# Fitting a nanobody to an acidic helical face of a phage protein

A surface rich in carboxylates is awkward to bind. Its charges are well solvated, so a partner that covers them must replace the interactions they had with water, while also fitting the hydrophobic side chains between them. The site here, on a phage protein from Bacillota, poses that problem with glutamate-bearing helices beside a partly nonpolar loop.

Target sequence: MNYDMMLGKYISYAERVLPNDELNEVKHYYKHCEYEMALEGLLIELINTGKYPENFKYDKWEELVVYYDLNNESVFNEDIWDKFVLWEKKFN

Starting nanobody: QVQLQESGGGLVQAGGSLRLSCAASGNIDVSYGAGWYRQAPGKEREFVAAIYRRGGTDYADSVKGRFTISRDNAKNTVYLQMNSLKPEDTAVYYCASPFRRYWGQGTQVTVSS

Modelled complex:
Amino acid sequence: MNYDMMLGKYISYAERVLPNDELNEVKHYYKHCEYEMALEGLLIELINTGKYPENFKYDKWEELVVYYDLNNESVFNEDIWDKFVLWEKKFN
Amino acid sequence: QVQLQESGGGLVQAGGSLRLSCAASGNIDVSYGAGWYRQAPGKEREFVAAIYRRGGTDYADSVKGRFTISRDNAKNTVYLQMNSLKPEDTAVYYCASPFRRYWGQGTQVTVSS
């Protein structure tokens, strides 16, 4: 599994639920190979909207989060893992 | 308490130069990245420039070749060097942490013809 390519696909799943400025910033980080920061930013924006990406599957999103070590560390000094868990639990 | 503080704005003639500074404090670390945005009266805020953790940069098309973003990690400060200024560059300039988690208060740049 190429997780950097998987992240690119998952950014596209968020296109219909994120505001344009937020999505563009995520894409800028991804374009510059800042994948951990791109994923953390993507999660923060999704959680803030309270919406879910197209084809949302918790286990696949969790796989990305764990691959980039966001369950242990946050680039932005946020409690991103705890916020992610709460956000996904509200999905159906 | 201000976590991002812009300075260096002012009045300048077209063709002139200004250097903006953005000093970060608190939990903000510019080594992870920073960006500059601007807002002219009656217009929406627009992206100007960004610098990323690994040193890559992006610029809006309207400023490419004239503006340069840089940073000094030891001083926790981001800079925007603005050359060949045009009246259309007149705006309040804001620095921001990644994903606009924190904003500065802004500094006015006015370019006269």

Both chains are numbered sequentially, rather than by an antibody scheme. All structures are computed, and the effect of each edit is inferred from the predicted interface, with nothing measured. Each variant is compared with the template, the best design up to that point.

## CDR2 and CDR3 across the helical face

The first variant is Arg53→Asn + Phe99→His. The binder's Arg53 forms salt bridges with target Glu34 and Glu36, while Phe99 sits among target Glu25, Val26, Tyr29, Met37, Gly41 and Phe76. The pair is predicted to destabilize the complex severely. No reliable pose emerges, and the loss cannot be assigned to either edit.

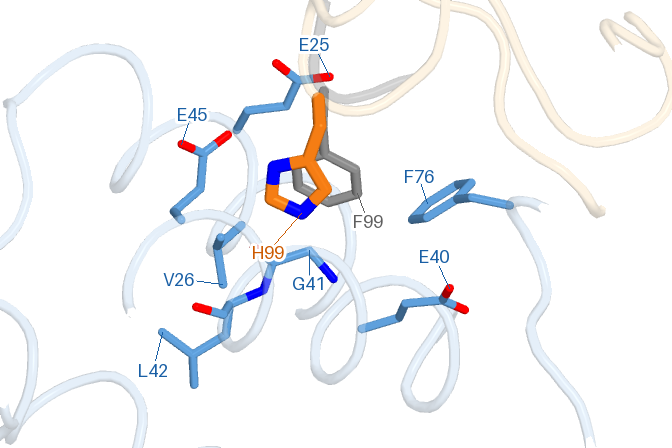
Phe99→His, laid onto the template's pose near target Glu25, Val26 and Phe76, with the old side chain gray, the new one orange and target residues blue. Only one of the repeated predictions is pictured each time, with dashes for its possible hydrogen bonds; the text goes by what most predictions agree on, which may be fewer bonds.

Arg53→Tyr + Arg101→Gln replaces the same CDR2 arginine and another in CDR3, which pairs with target Glu78 but lies near the like charge of Lys83. The modelled interaction gets stronger, and this becomes the template. Tyr53 rests against target Tyr29 and Met37, its backbone hydrogen-bonding to Tyr29. Gln101 contacts target Ile44 and hydrogen-bonds to Asn77 and the Phe76 backbone. Better packing and relief of repulsion may outweigh the lost salt bridges, though the two edits share the credit.

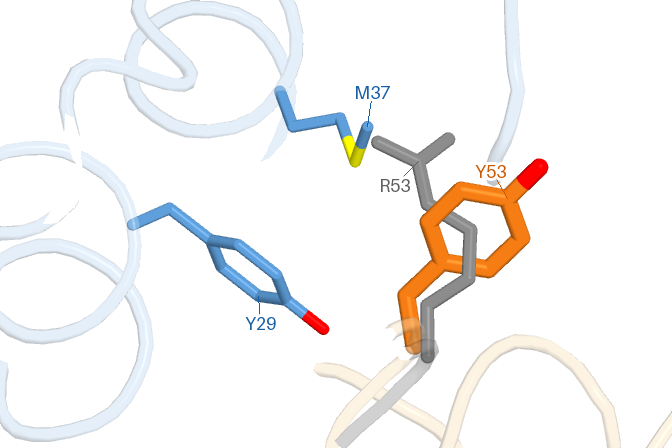
Arg53→Tyr beside target Tyr29 and Met37, with the old binder laid onto the new pose.

Phe99→Trp enlarges the CDR3 ring in the pocket formed by target Glu25, Val26, Tyr29, Gly41, Ile44 and Phe76. This is expected to hurt. Tryptophan touches the same residues and keeps the backbone hydrogen bond to Glu25, so the contacts offer no explanation. The indole may simply fit less comfortably.

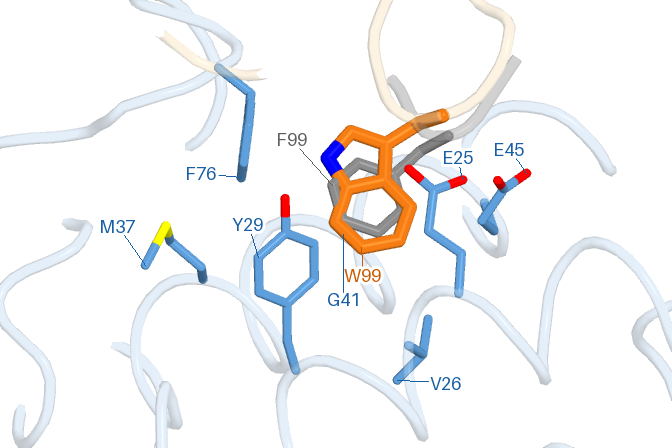
Phe99→Trp among target Glu25, Val26, Tyr29, Gly41 and Phe76.

Tyr53→Leu puts an aliphatic group where the ring meets target Tyr29 and Met37. The modelled interaction weakens. Leucine retains Met37 and the backbone hydrogen bond but no longer packs against Tyr29, suggesting that the aromatic contact is useful.

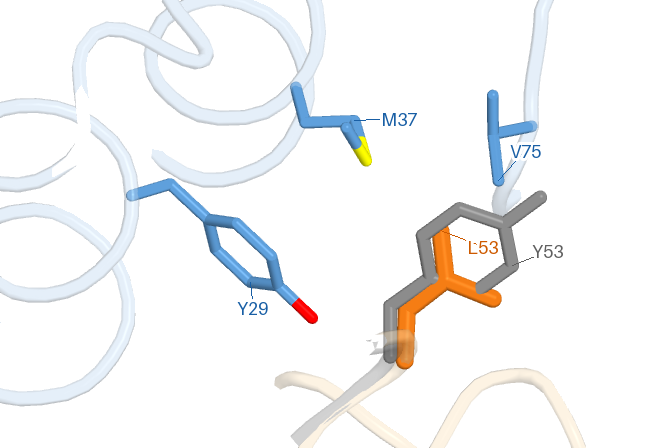
Tyr53→Leu with target Tyr29, Met37 and Val75.

Phe99→Arg replaces the ring between target Val26, Tyr29 and Phe76 with a cation, close to Glu25. It is expected to hurt badly, and the binder finds no dependable pose. Nearby acids probably cannot repay the cost of burying a guanidinium among nonpolar groups.

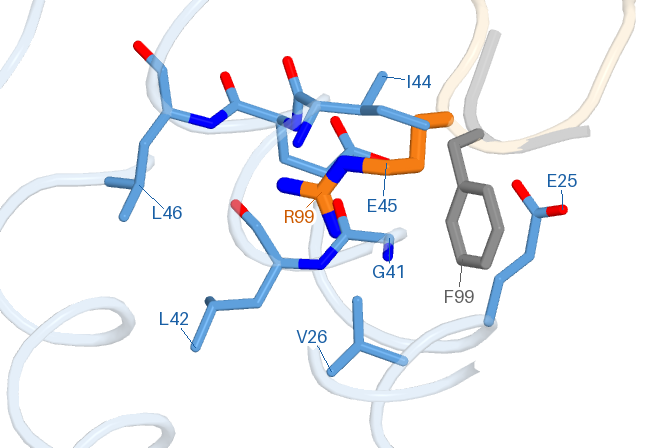
Phe99→Arg on the template's pose, near target Glu25, Val26, Gly41 and Ile44.

Phe99→Lys offers the same pocket a slimmer, flexible cation. The predicted complex is strongly destabilized. Again the pose is unresolved, consistent with a pocket that prefers a neutral ring.

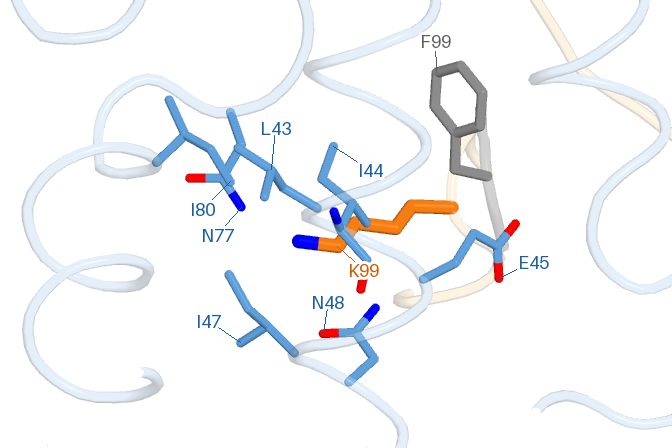
Phe99→Lys on the template's pose, near target Ile44, Glu45, Asn48 and Asn77.

## The edges of the contact patch

Gln101→Leu removes the CDR3 amide that contacts target Ile44 and hydrogen-bonds to Phe76 and Asn77. The modelled interaction is essentially unchanged, so glutamine stays. Leucine only grazes those residues. The hydrogen bonds apparently bring little net gain, perhaps because water can substitute for them.

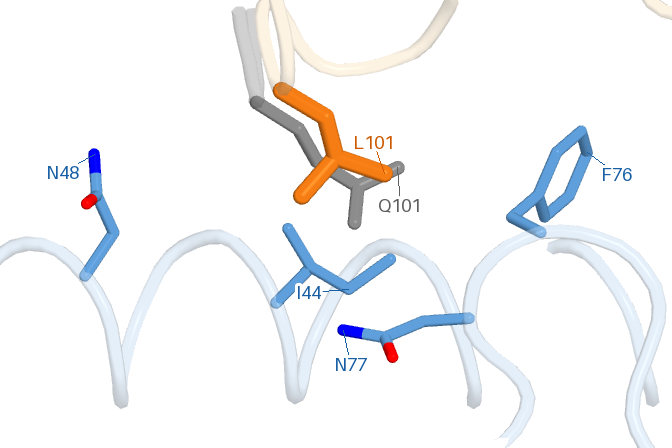
Gln101→Leu beside target Ile44, Phe76 and Asn77.

In CDR2, Arg54→Tyr + Asp58→Glu alters a salt bridge to target Glu34 and a glancing contact with His28. The pair is predicted to be neutral and is not kept. Tyr54 hydrogen-bonds to target His28 and lies against Tyr29 and His32, while Glu58 remains marginal. The new contacts may roughly balance the lost ion pair.

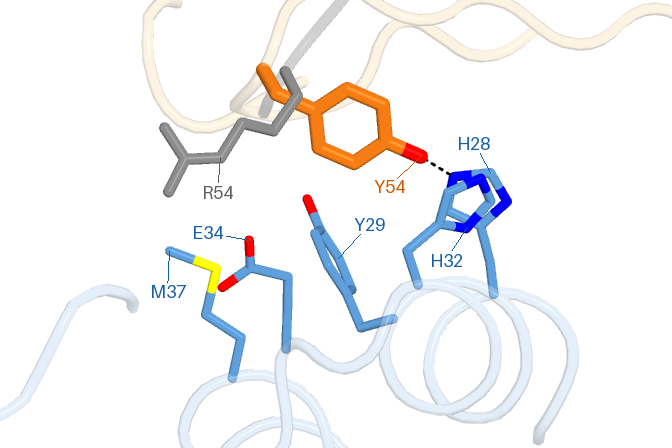
Arg54→Tyr with target His28, Tyr29, His32 and Glu34.

Asp58→Glu alone lengthens the acid that skims target His28. No appreciable change is predicted, and the template stands. Glutamate just brushes target Asn24 instead, so this position seems peripheral.

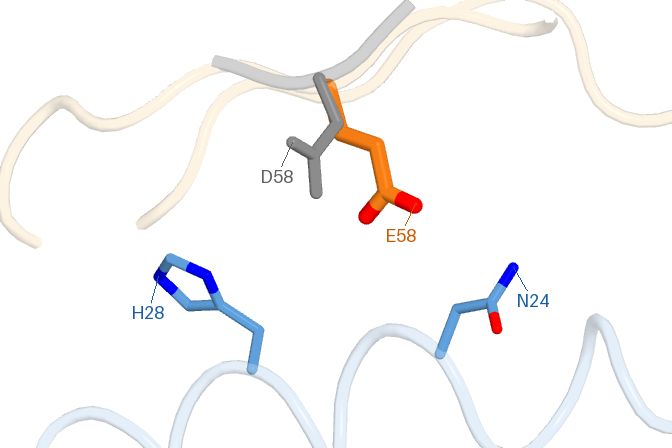
Asp58→Glu near target Asn24 and His28.

## The CDR2 aromatics

Tyr53→Val puts a short, β-branched residue at the contact with target Tyr29 and Met37. The modelled interaction becomes much weaker. Valine still touches both, plus Glu34, but the backbone hydrogen bond from position 53 disappears and the binder's Tyr32 leaves target Phe76. The smaller side chain seems to change how the loops sit.

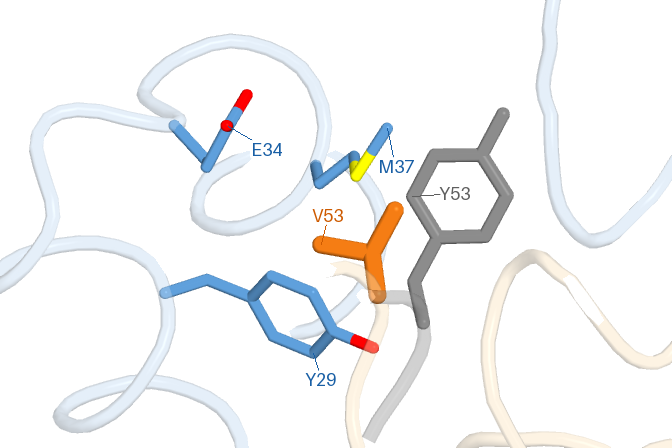
Tyr53→Val with target Tyr29, Glu34 and Met37.

Tyr52→Glu + Arg54→Met replaces a ring lying across target Glu25, His28 and Tyr29, along with the salt bridge to Glu34. Together they are expected to hurt greatly. Glu52 keeps only His28, with a hydrogen bond, and Met54 has no stable partner. Lost packing and added negative charge are plausible causes, but their shares are unknown.

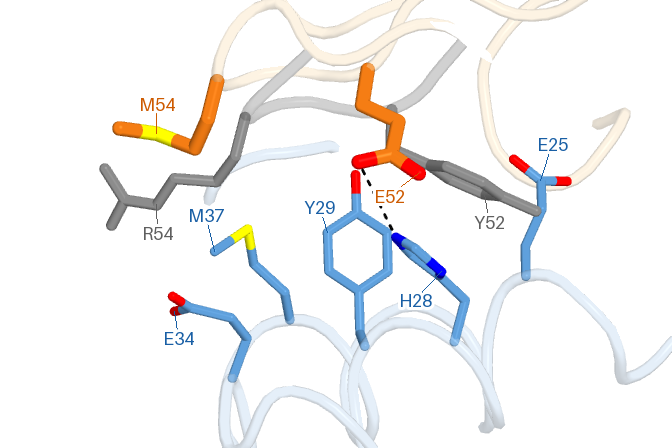
Tyr52→Glu + Arg54→Met near target Glu25, His28, Tyr29 and Glu34.

## CDR3 at the glutamate cluster

Arg100→Gly removes a side chain that rests on target Glu22 and forms salt bridges with Glu25 and Glu45. A large destabilization is predicted. Glycine makes no lasting contact, and the binder's Tyr32, Tyr52 and Tyr53 each lose an interaction. Position 100 probably helps seat the whole binder, and glycine may also loosen the loop.

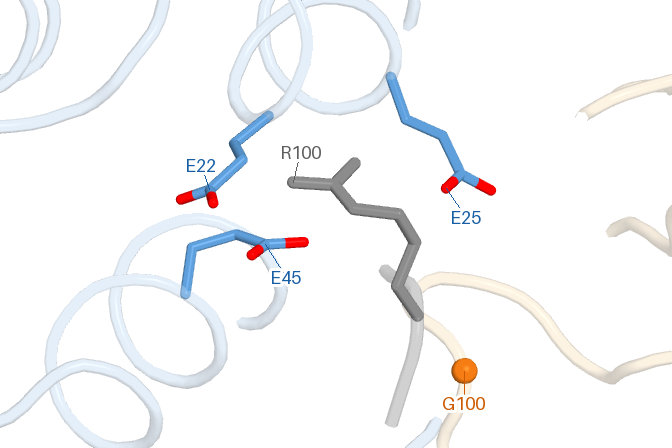
Arg100→Gly beside target Glu22, Glu25 and Glu45.

Phe99→Arg + Arg100→His changes both the pocket ring and its neighbour at those glutamates. The modelled interaction is far weaker, with no trustworthy pose. Arg99 alone was just as disruptive, so this says little about histidine.

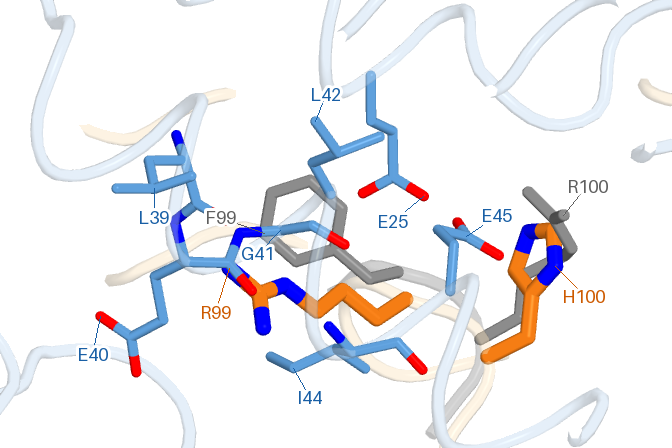
Phe99→Arg + Arg100→His on the template's pose, near target Glu25, Gly41, Ile44 and Glu45.

## Around the target's His28

Gly56→Ser adds a hydroxyl at a CDR2 position with no consistent target contact. The edit is predicted to stabilize the complex and joins the template. Ser56 hydrogen-bonds to target His28, probably gaining a polar contact with too little bulk to disturb its neighbours.

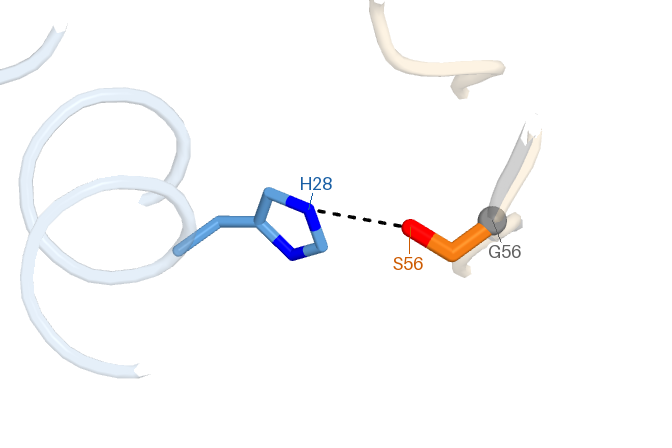
Gly56→Ser beside target His28.

Tyr52→Ile replaces the ring over target Glu25, His28 and Tyr29 with a branched hydrocarbon. This is expected to hurt. Isoleucine keeps His28 and Tyr29 and gains target His32, but loses Glu25, while the binder's Tyr53 comes away from Tyr29. Hydrophobicity alone seems unable to replace the ring's shape.

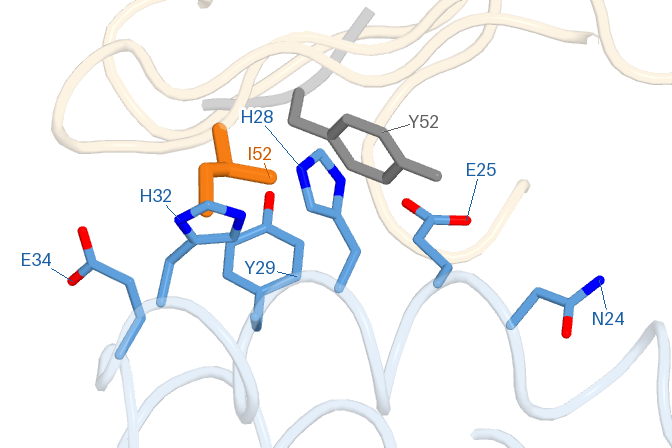
Tyr52→Ile among target Glu25, His28, Tyr29 and His32.

## The acidic rim and the adjoining helix

Arg100→Tyr + Gln101→Asn edits the binder's contacts with target Glu22, Glu25 and Glu45, and with Ile44, Phe76 and Asn77. The modelled interaction weakens sharply. Tyr100 scarcely reaches the glutamates, Asn101 keeps the hydrogen bonds but loses Ile44, and Tyr53 detaches from target Tyr29. Since position 101 tolerated leucine, Tyr100 is the likelier cause, though it is not tested alone.

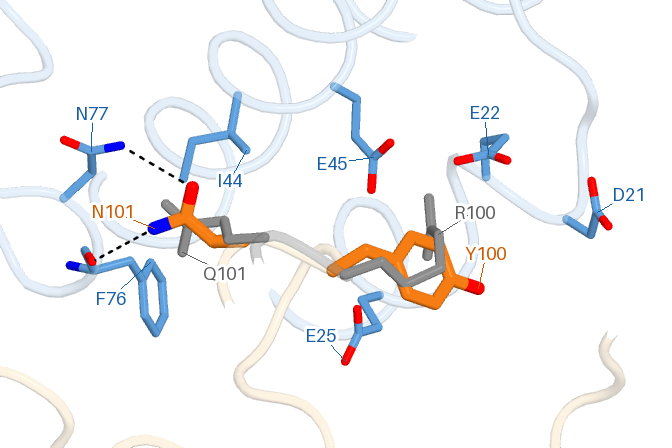
Arg100→Tyr + Gln101→Asn near target Glu22, Glu25, Glu45, Phe76 and Asn77.

Tyr52→Asn puts a small amide where the ring covers target Glu25, His28 and Tyr29. It is expected to hurt considerably. Asn52 hydrogen-bonds to His28, but the packing is gone, as are the hydrogen bonds from binder Ser56 and the Tyr53 backbone. The ring probably positions the rest of CDR2.

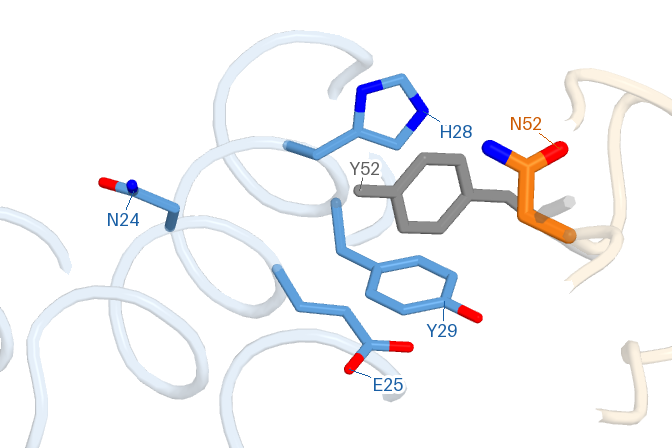
Tyr52→Asn with target Asn24, Glu25, His28 and Tyr29.

Phe99→Arg + Arg100→His returns on the Ser56 template, again replacing the pocket ring and the salt bridges to target Glu25 and Glu45. The pair is predicted to destabilize the complex greatly. The binder adopts a different pose, with Arg99 against target Glu36, Glu73 and Val75, and His100 by Glu73, Phe76 and Glu78. Without phenylalanine, the original pocket apparently no longer holds the loop.

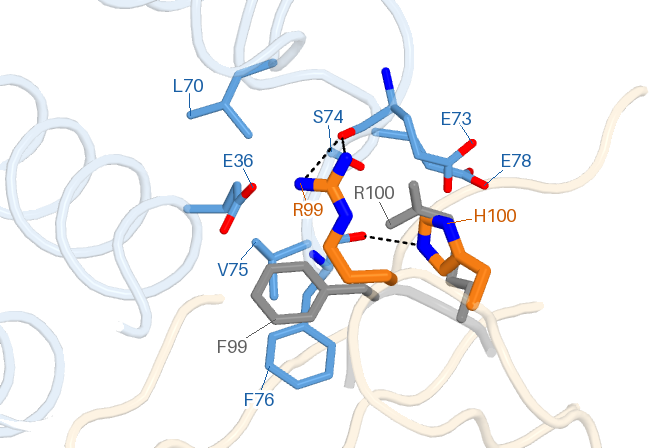
Phe99→Arg + Arg100→His near target Glu36, Glu73, Val75, Phe76 and Glu78, with the old binder laid onto the new pose.

Arg100→His alone changes the residue facing target Glu22, Glu25 and Glu45 while leaving Phe99 in place. The modelled interaction gets stronger, and the edit is kept. His100 packs against Glu22 and Glu45 and hydrogen-bonds to the latter, although the salt bridges and Gln101's bond to the target Phe76 backbone are lost. A compact polar ring may fit here better than a long, mobile cation. This also points to Arg99 as the liability in the paired variants.

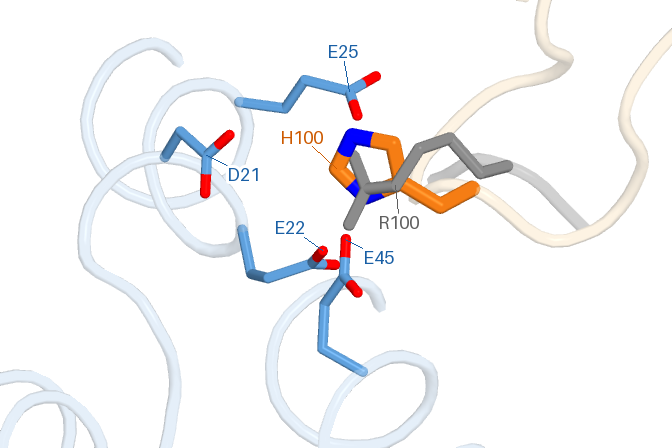
Arg100→His among target Asp21, Glu22, Glu25 and Glu45.

## The assembled interface

The best design carries Arg53→Tyr + Gly56→Ser + Arg100→His + Arg101→Gln. Its interface is confidently modelled, and its predicted interaction is much stronger than that of the starting nanobody.

Final sequence: QVQLQESGGGLVQAGGSLRLSCAASGNIDVSYGAGWYRQAPGKEREFVAAIYYRGSTDYADSVKGRFTISRDNAKNTVYLQMNSLKPEDTAVYYCASPFHQYWGQGTQVTVSS

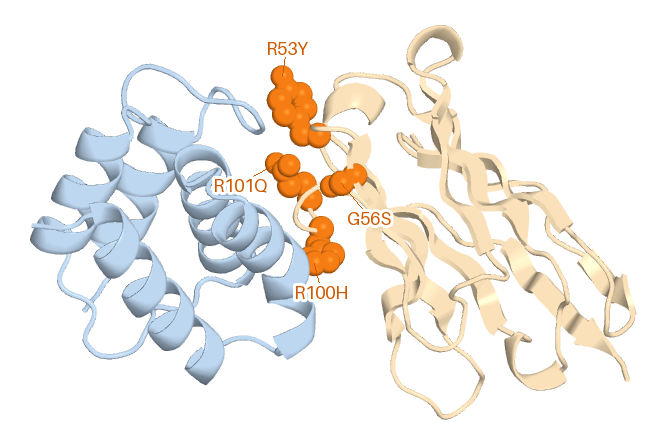
The final complex, with the target pale blue, the binder pale orange and the side chains that differ from the start as orange spheres.

The predictions favor aromatic packing supported by well-placed polar groups. The binder's Phe99 is best left in the pocket around target Val26, Tyr29, Gly41, Ile44 and Phe76, with tyrosines at 52 and 53 covering the target's His28, Tyr29 and Met37. Position 100 needs to engage the glutamates around target Glu45, which histidine appears to do better than arginine, and a small hydroxyl at 56 suits target His28. Binder positions 54, 58 and 101 look more permissive.

The models argue against cations or tryptophan at 99, aliphatic or small polar replacements for the CDR2 tyrosines, and glycine, or probably tyrosine, at 100. Despite the target's acidity, the favored design has shed three arginines, which suggests that local fit matters more here than added positive charge.